Side-chain replacements in a minibinder for a GspE N-terminal domain protein

The starting design is a 64-residue, three-helix minibinder set against a Type II secretion system protein GspE N-terminal domain-containing protein from Myxococcia. All structures are computed, and the binding effects estimated from them have not been tested experimentally.

Target sequence: MKQIAQKIHETSLNLSTLDITELNIMYGQHYLASDKIVKAFQSELFASTLSIFQMDDLQKWNALPLYMDKKNSILSVLTSPFFSDENKLREIHVQTDVQQLCVYYTHDTMMELIFSSLF

Starting design: MSPDKLGKKLVDKLKEEFPDISKADEEEVLDFLVDFIEENGVPEDDIEEVLAYAEVFYQIVRLN

Here is the predicted structure of the unmutated complex.
């Protein structure tokens, strides 16, 4: 019991270490491990990033914004192989007018959970 | 069973047991998570991945 609770707590501890440059470099292979997804979702940066967008837009994208780096004009988004759609990603890039769109991948099951829980 | 399938099963069970998990008692949810891990024999190496599904679900429900 305490070990599982401690694991949940430890999963959430690293909020201050989420770095957009590190996401781009470490996960330039376009895969984001579940512990990093949890840390991203627990971050105040994720909540503030998500508030920038309309829920209707998110439903159309097949991808979820994780972090908007306004200073460097970089938007990081999460998708999965089944949900990924190059045309939708291009629409996101055009609509948001960011200098760089960084696309990260997770498992289809995680992405299905995310969308079914949002919508 | 693979960790992604166990994670989905866990979330389905959480939806059944806690209709509004954002208002659920934290200790009850933690007890439920422990029971799930034990009852389903989740391998120790997979616990973090399986629990990630529950955490993602919880964070999204909080957002509405």

The binder's third helix supplies most of the interface. Its Y53, V56, I60 and L63 lie along a largely hydrophobic surface that includes target F41, F46, M110, L113, I114 and L118, while its E49 and E55 hydrogen-bond to target S34 and Q42, respectively. The first helix meets target T109 and L113, and the second meets target M1, I4 and I8. Each trial makes replacements in the working design, the best binder so far.

1. What does K8E/I37A/E49K do to the starting design? It is expected to reduce affinity sharply and is discarded. The binder gives up I37, which rests against target I4, and reverses the charges of E49, the partner of target S34, and K8, which grazes target T109. The variant cannot be placed reliably, so lost packing and altered charge are only possible causes.

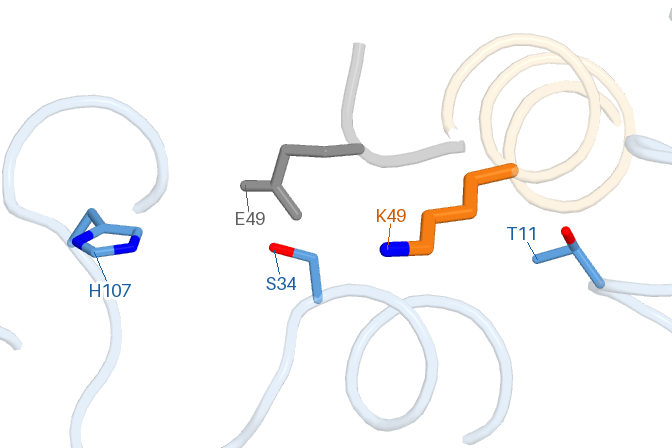
E49K overlaid on the earlier pose near target T11, S34 and H107, with the old side chain gray, the new one orange and target residues blue. Only one of the repeated predictions is pictured each time, with dashes for its possible hydrogen bonds; the discussion ignores those that don't recur across predictions.

2. How does E49L/V56M/I60L fare? A large drop in affinity is predicted, with no dependable binding position, and the starting design stays. Binder V56 and I60 both sit against target F41 and I114. Their replacements remain hydrophobic but lack branching next to the backbone, so shape may matter here, although L49 also cannot keep the side-chain hydrogen bond to target S34.

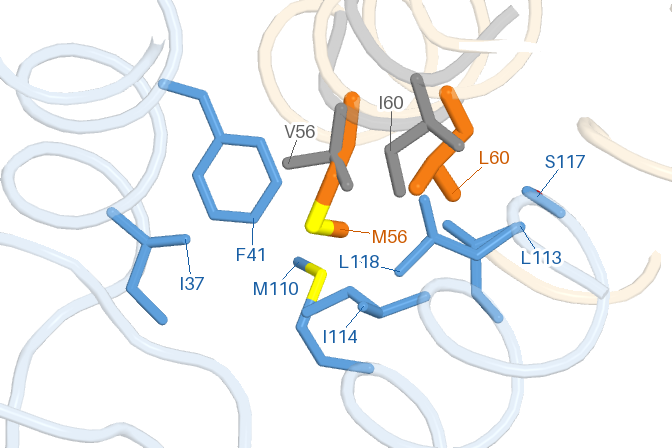
V56M/I60L overlaid on the earlier pose among target F41, M110, L113, I114 and L118.

3. What follows from D4K/K8M/I60F? Affinity is expected to fall steeply, and the set is dropped. Binder D4 hydrogen-bonds to target T109, with binder K8 close by, while binder I60 fits among target F41, I114, S117 and L118. A rigid phenyl ring might crowd that site, but no trustworthy complex emerges to show it.

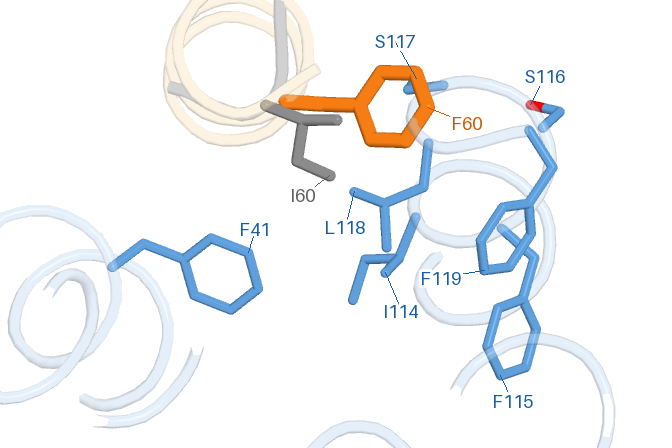
I60F overlaid on the earlier pose beside target F41, I114, S117 and L118.

4. What is the effect of D4F/I37A? The pair is expected to reduce affinity greatly, leaves the binder's placement uncertain and is not kept. Phenylalanine cannot reproduce the aspartate side chain's polar interactions near target T109, and alanine offers target I4 much less surface than isoleucine. Either loss could contribute.

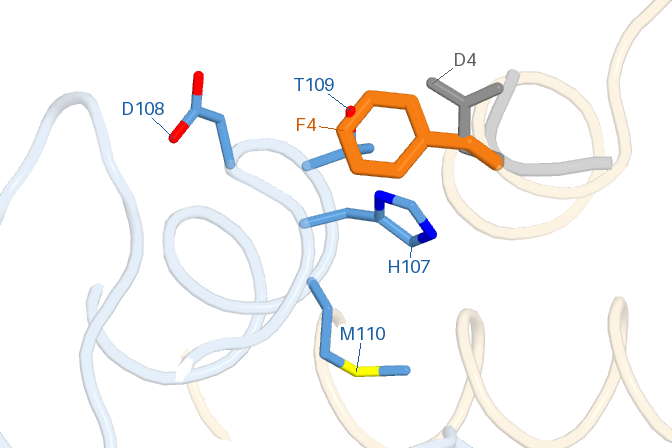
D4F overlaid on the earlier pose near target H107, D108, T109 and M110.

5. How does the binder respond to A52D/Y53F/L63P? Predicted affinity falls, so the starting design remains. Binder D52 settles against target S34, D35 and V38, a patch alanine hardly reaches, and binder F53 keeps the tyrosine's partners. Binder P63, however, loses target F46, the binder shifts, and its E49 stops bonding to target S34. Proline, which disrupts helices, is a plausible cause, though it is not tested alone.

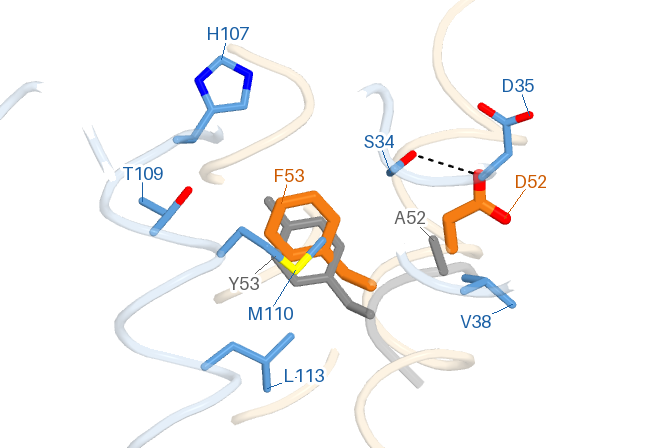
A52D/Y53F with target S34, D35, V38, T109, M110 and L113.

6. What happens with V11T/A52R? It is expected to reduce affinity substantially and is set aside. Threonine puts a hydroxyl where binder V11 touches the hydrophobic target L113, and arginine needs far more room than alanine near target S34, V38 and M110. Both explanations are tentative, since the variant finds no convincing position.

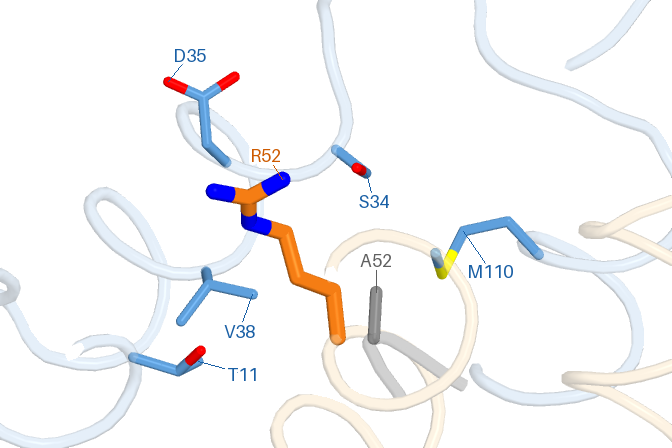
A52R near target S34, D35, V38 and M110.

7. What does L51F/L63M bring? It is expected to enhance affinity and becomes the working design. Binder L63 touches only target F46, whereas M63 also reaches target A47 and L50, suggesting that a long, flexible, nonpolar chain suits this patch. Binder F51 loses the leucine's contact with target I8, and binder V34 and V56 let go of target M1 and L113, respectively. Methionine is the likelier contributor, but the replacements are not separated.

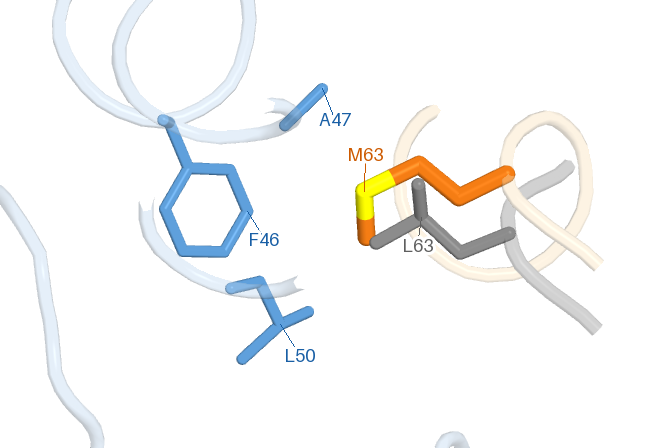
L63M with target F46, A47 and L50.

8. How does E49H/Y53F/E55Y compare with this working design? Expected affinity is lower, and the set is left behind. Binder H49 still bonds to target S34, and both it and binder F53 touch target H107. Binder Y55 keeps target V38 and gains F41 but forfeits the hydrogen bond to target Q42, which binder Q59 also leaves. The added aromatic packing may not repay the lost polar interactions.

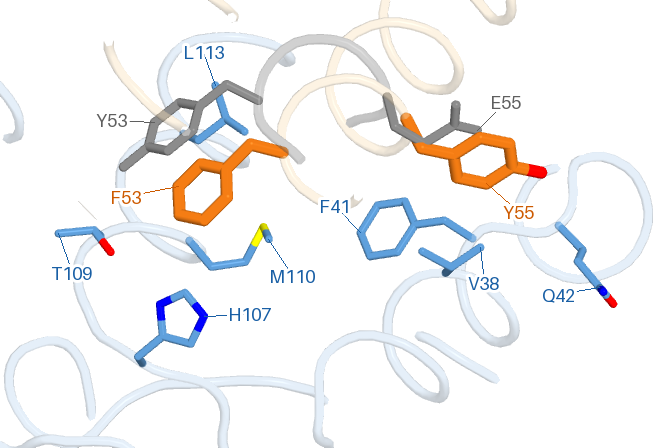
Y53F/E55Y with target V38, F41, Q42, H107, T109 and L113.

9. What comes of A52P/E55D/M63D? A severe loss of affinity is predicted, without a credible complex, so the working design stands. Proline may distort the binder's third helix beside target S34. Binder D55 may be too short to bond to target Q42, and binder D63 brings charge to the nonpolar patch of target F46, A47 and L50.

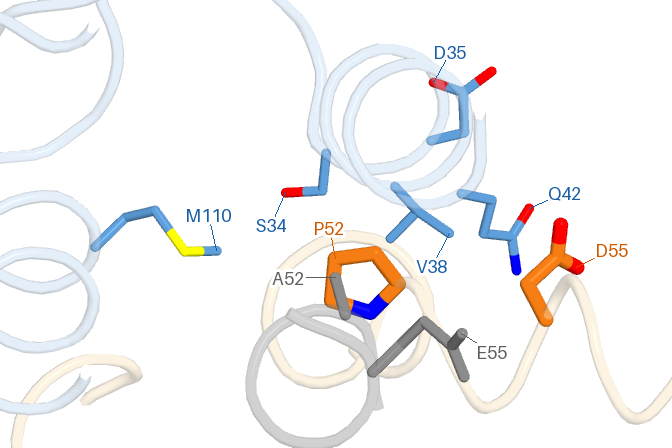
A52P/E55D overlaid on the earlier pose near target S34, D35, V38 and Q42.

10. Where does E48I/E49K/E55D lead? It is expected to reduce affinity sharply and is rejected. Isoleucine removes the like-charge pairing of binder E48 with target D35, which in principle should help. Any benefit may be outweighed by disturbing the hydrogen bonds to target S34 and Q42, though the new arrangement is too uncertain to inspect.

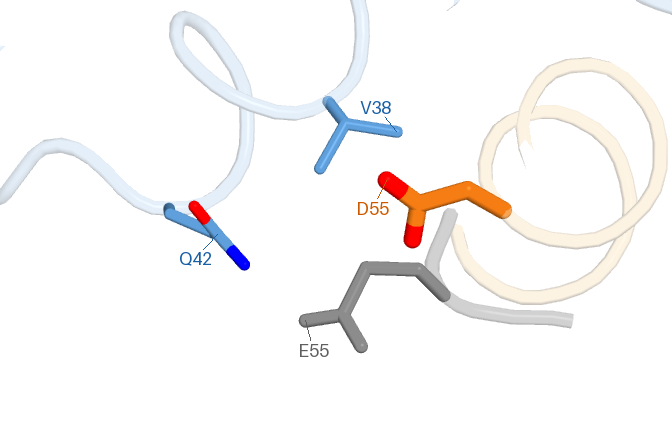
E55D overlaid on the earlier pose beside target V38 and Q42.

11. What is the result of E48Y/A52I/M63Y? Modeled affinity falls a long way, and none of these is retained. Isoleucine adds bulk where binder A52 meets target S34, and tyrosine substitutes a rigid ring for the methionine lying against target F46, A47 and L50. Crowding could override any relief of repulsion near target D35, but there is no reliable structure to check.

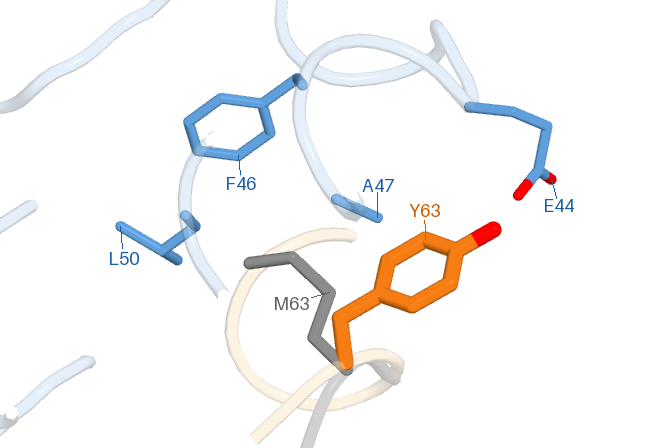
M63Y overlaid on the earlier pose near target E44, F46, A47 and L50.

12. How does R62F/M63P perform? It is expected to reduce affinity and is not adopted. Neither side chain at binder position 62 holds a lasting target contact, while proline gives up methionine's contacts with target F46, A47 and L50. The binder shifts, and its F57 meets target L113. The resemblance to trial 5 strengthens the suspicion that proline is unsuitable here.

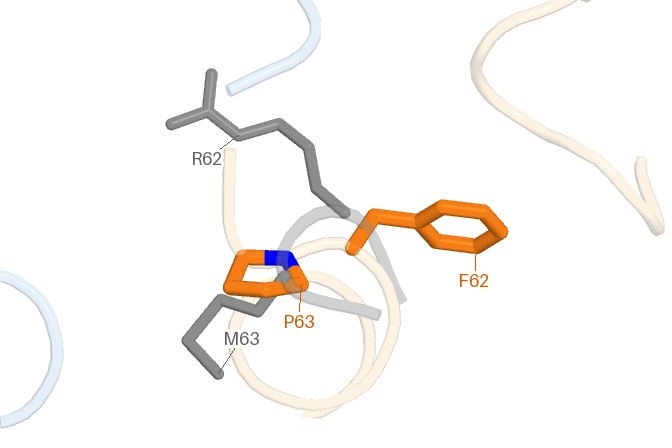
R62F/M63P with the old binder overlaid on the new pose and no target residue close enough to draw.

13. What does V11T/A52R do in the current working design? As in trial 6, a large reduction in affinity is expected, the binder has no well-defined placement, and the pair is dropped. Binder V11 and A52 touch target L113 and S34 beforehand, so the same concerns about polarity and bulk apply. Having F51 and M63 in the binder does not rescue the pair.

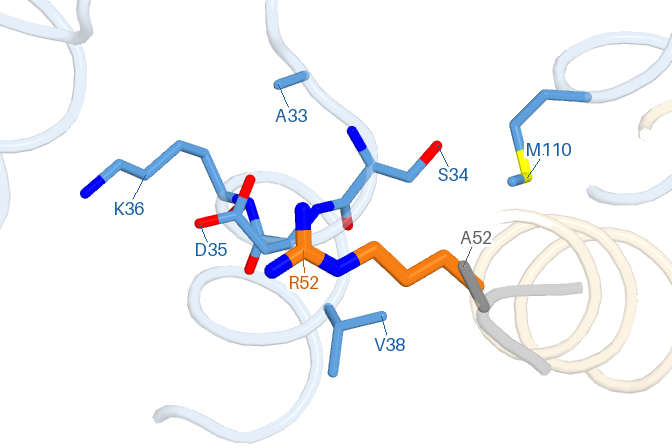
A52R overlaid on the earlier pose near target S34, D35, K36 and V38.

14. What changes with V56L/M63W? Affinity is predicted to decline, and the working design is unchanged. Binder L56 adds target V38 and L113 to valine's partners, while binder W63 trades target A47 for F41. The binder moves, its Y53 gaining a hydrogen bond to target T109 and its Q59 losing target F41. These contacts do not clearly explain the decline, though the larger side chains may fit less comfortably.

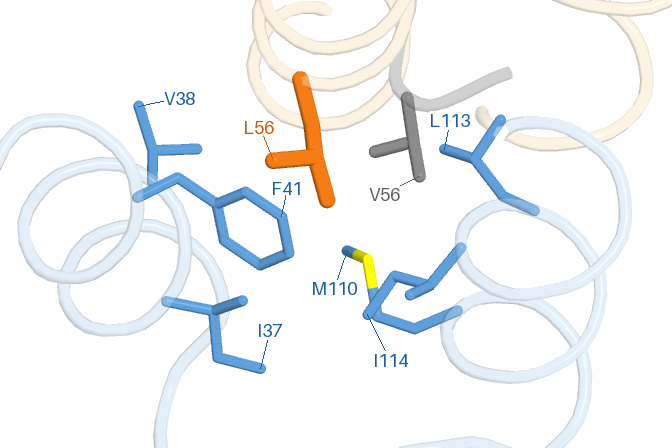
V56L among target I37, V38, F41, M110, L113 and I114.

15. How does A52D/N64Q fare? It is expected to enhance affinity, and both replacements are carried forward. Where alanine simply touches target S34, binder D52 hydrogen-bonds to S34 and the backbone of target D35, and rests against target V38. Binder Q64 bonds to the backbone of target S117, a residue the shorter asparagine only brushes. Binder E49 loses its bond to target S34, but binder E48 is no longer close to the like-charged target D35. The new bonds plausibly help, which suggests that D52 was not the liability in trial 5.

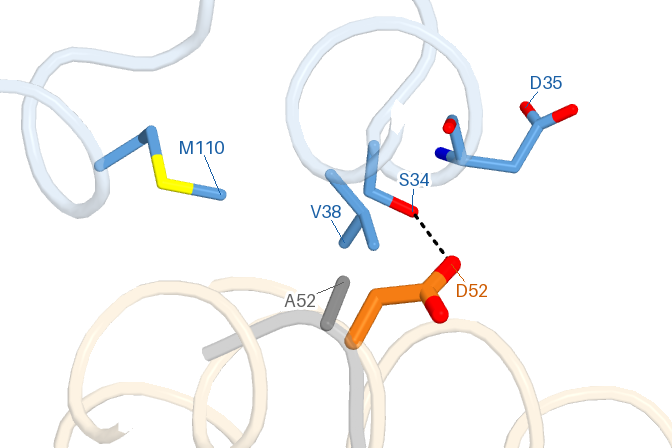
A52D with target S34, D35, V38 and M110.

16. What follows from D4E/K5E/E49T? Predicted affinity rises, making this the working design. The longer binder E4 keeps target H107 and reaches target I20, with a backbone hydrogen bond linking it to target T109. Binder E5 and T49 only skim the target. Binder Y53 and V56 gain target S34 and I37, respectively, while binder E55 and Q59 lose target Q42. The extra packing may outweigh such losses, though no single replacement can be credited.

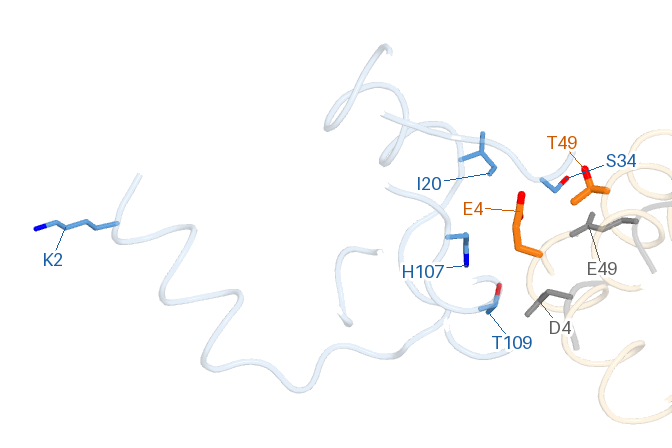
D4E/E49T with target I20, S34, H107 and T109.

17. What is the effect of V11I/E55D? It is expected to reduce affinity greatly and is discarded. Binder I11 still touches target L113, and binder D55 still touches target V38, so the local contacts do not explain the drop. Elsewhere, binder E4 loses its backbone bond with target T109, and binder K8 leaves target E112 and L113, perhaps reflecting a less well-seated first helix.

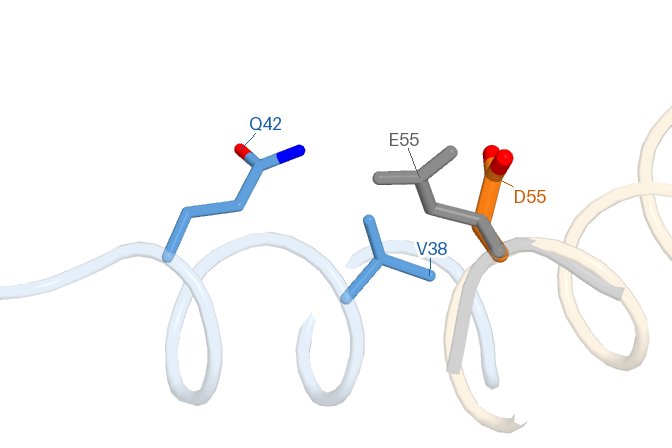
E55D beside target V38 and Q42.

The best design comes from trial 16. It carries D4E/K5E/E49T/L51F/A52D/L63M/N64Q, has a confidently modeled interface and is expected to have much higher affinity than the start.

Final design: MSPEELGKKLVDKLKEEFPDISKADEEEVLDFLVDFIEENGVPEDDIETVFDYAEVFYQIVRMQ

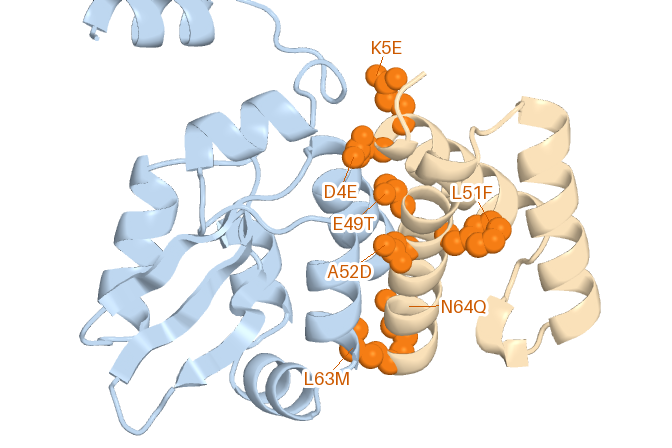
The whole final complex, with the target pale blue, the binder pale orange and side chains that differ from the start as orange spheres.

Against this target, the predictions favor a third helix with a closely fitted hydrophobic face: binder Y53 on target T109, M110 and L113, and binder V56 and I60 around target F41. Flexible methionine at binder position 63 suits target F46 and L50. Polar anchors flank this face, with a short aspartate at 52 bonding to target S34 and the D35 backbone, and glutamine at 64 bonding to the target S117 backbone. On the binder's first helix, E4 reaches target I20 and H107, K8 and V11 cover target L113, and K15 bonds to target S116.

The predictions disfavor sets that put proline in the binder's third helix, bulky residues at 52, aromatic rings or aspartate at 63, or differently shaped hydrophobic side chains at 56 and 60. Every set replacing binder V11 or E55 also lowers expected affinity, even when the replacement is conservative. Because replacements always come in groups, each of these preferences remains an inference.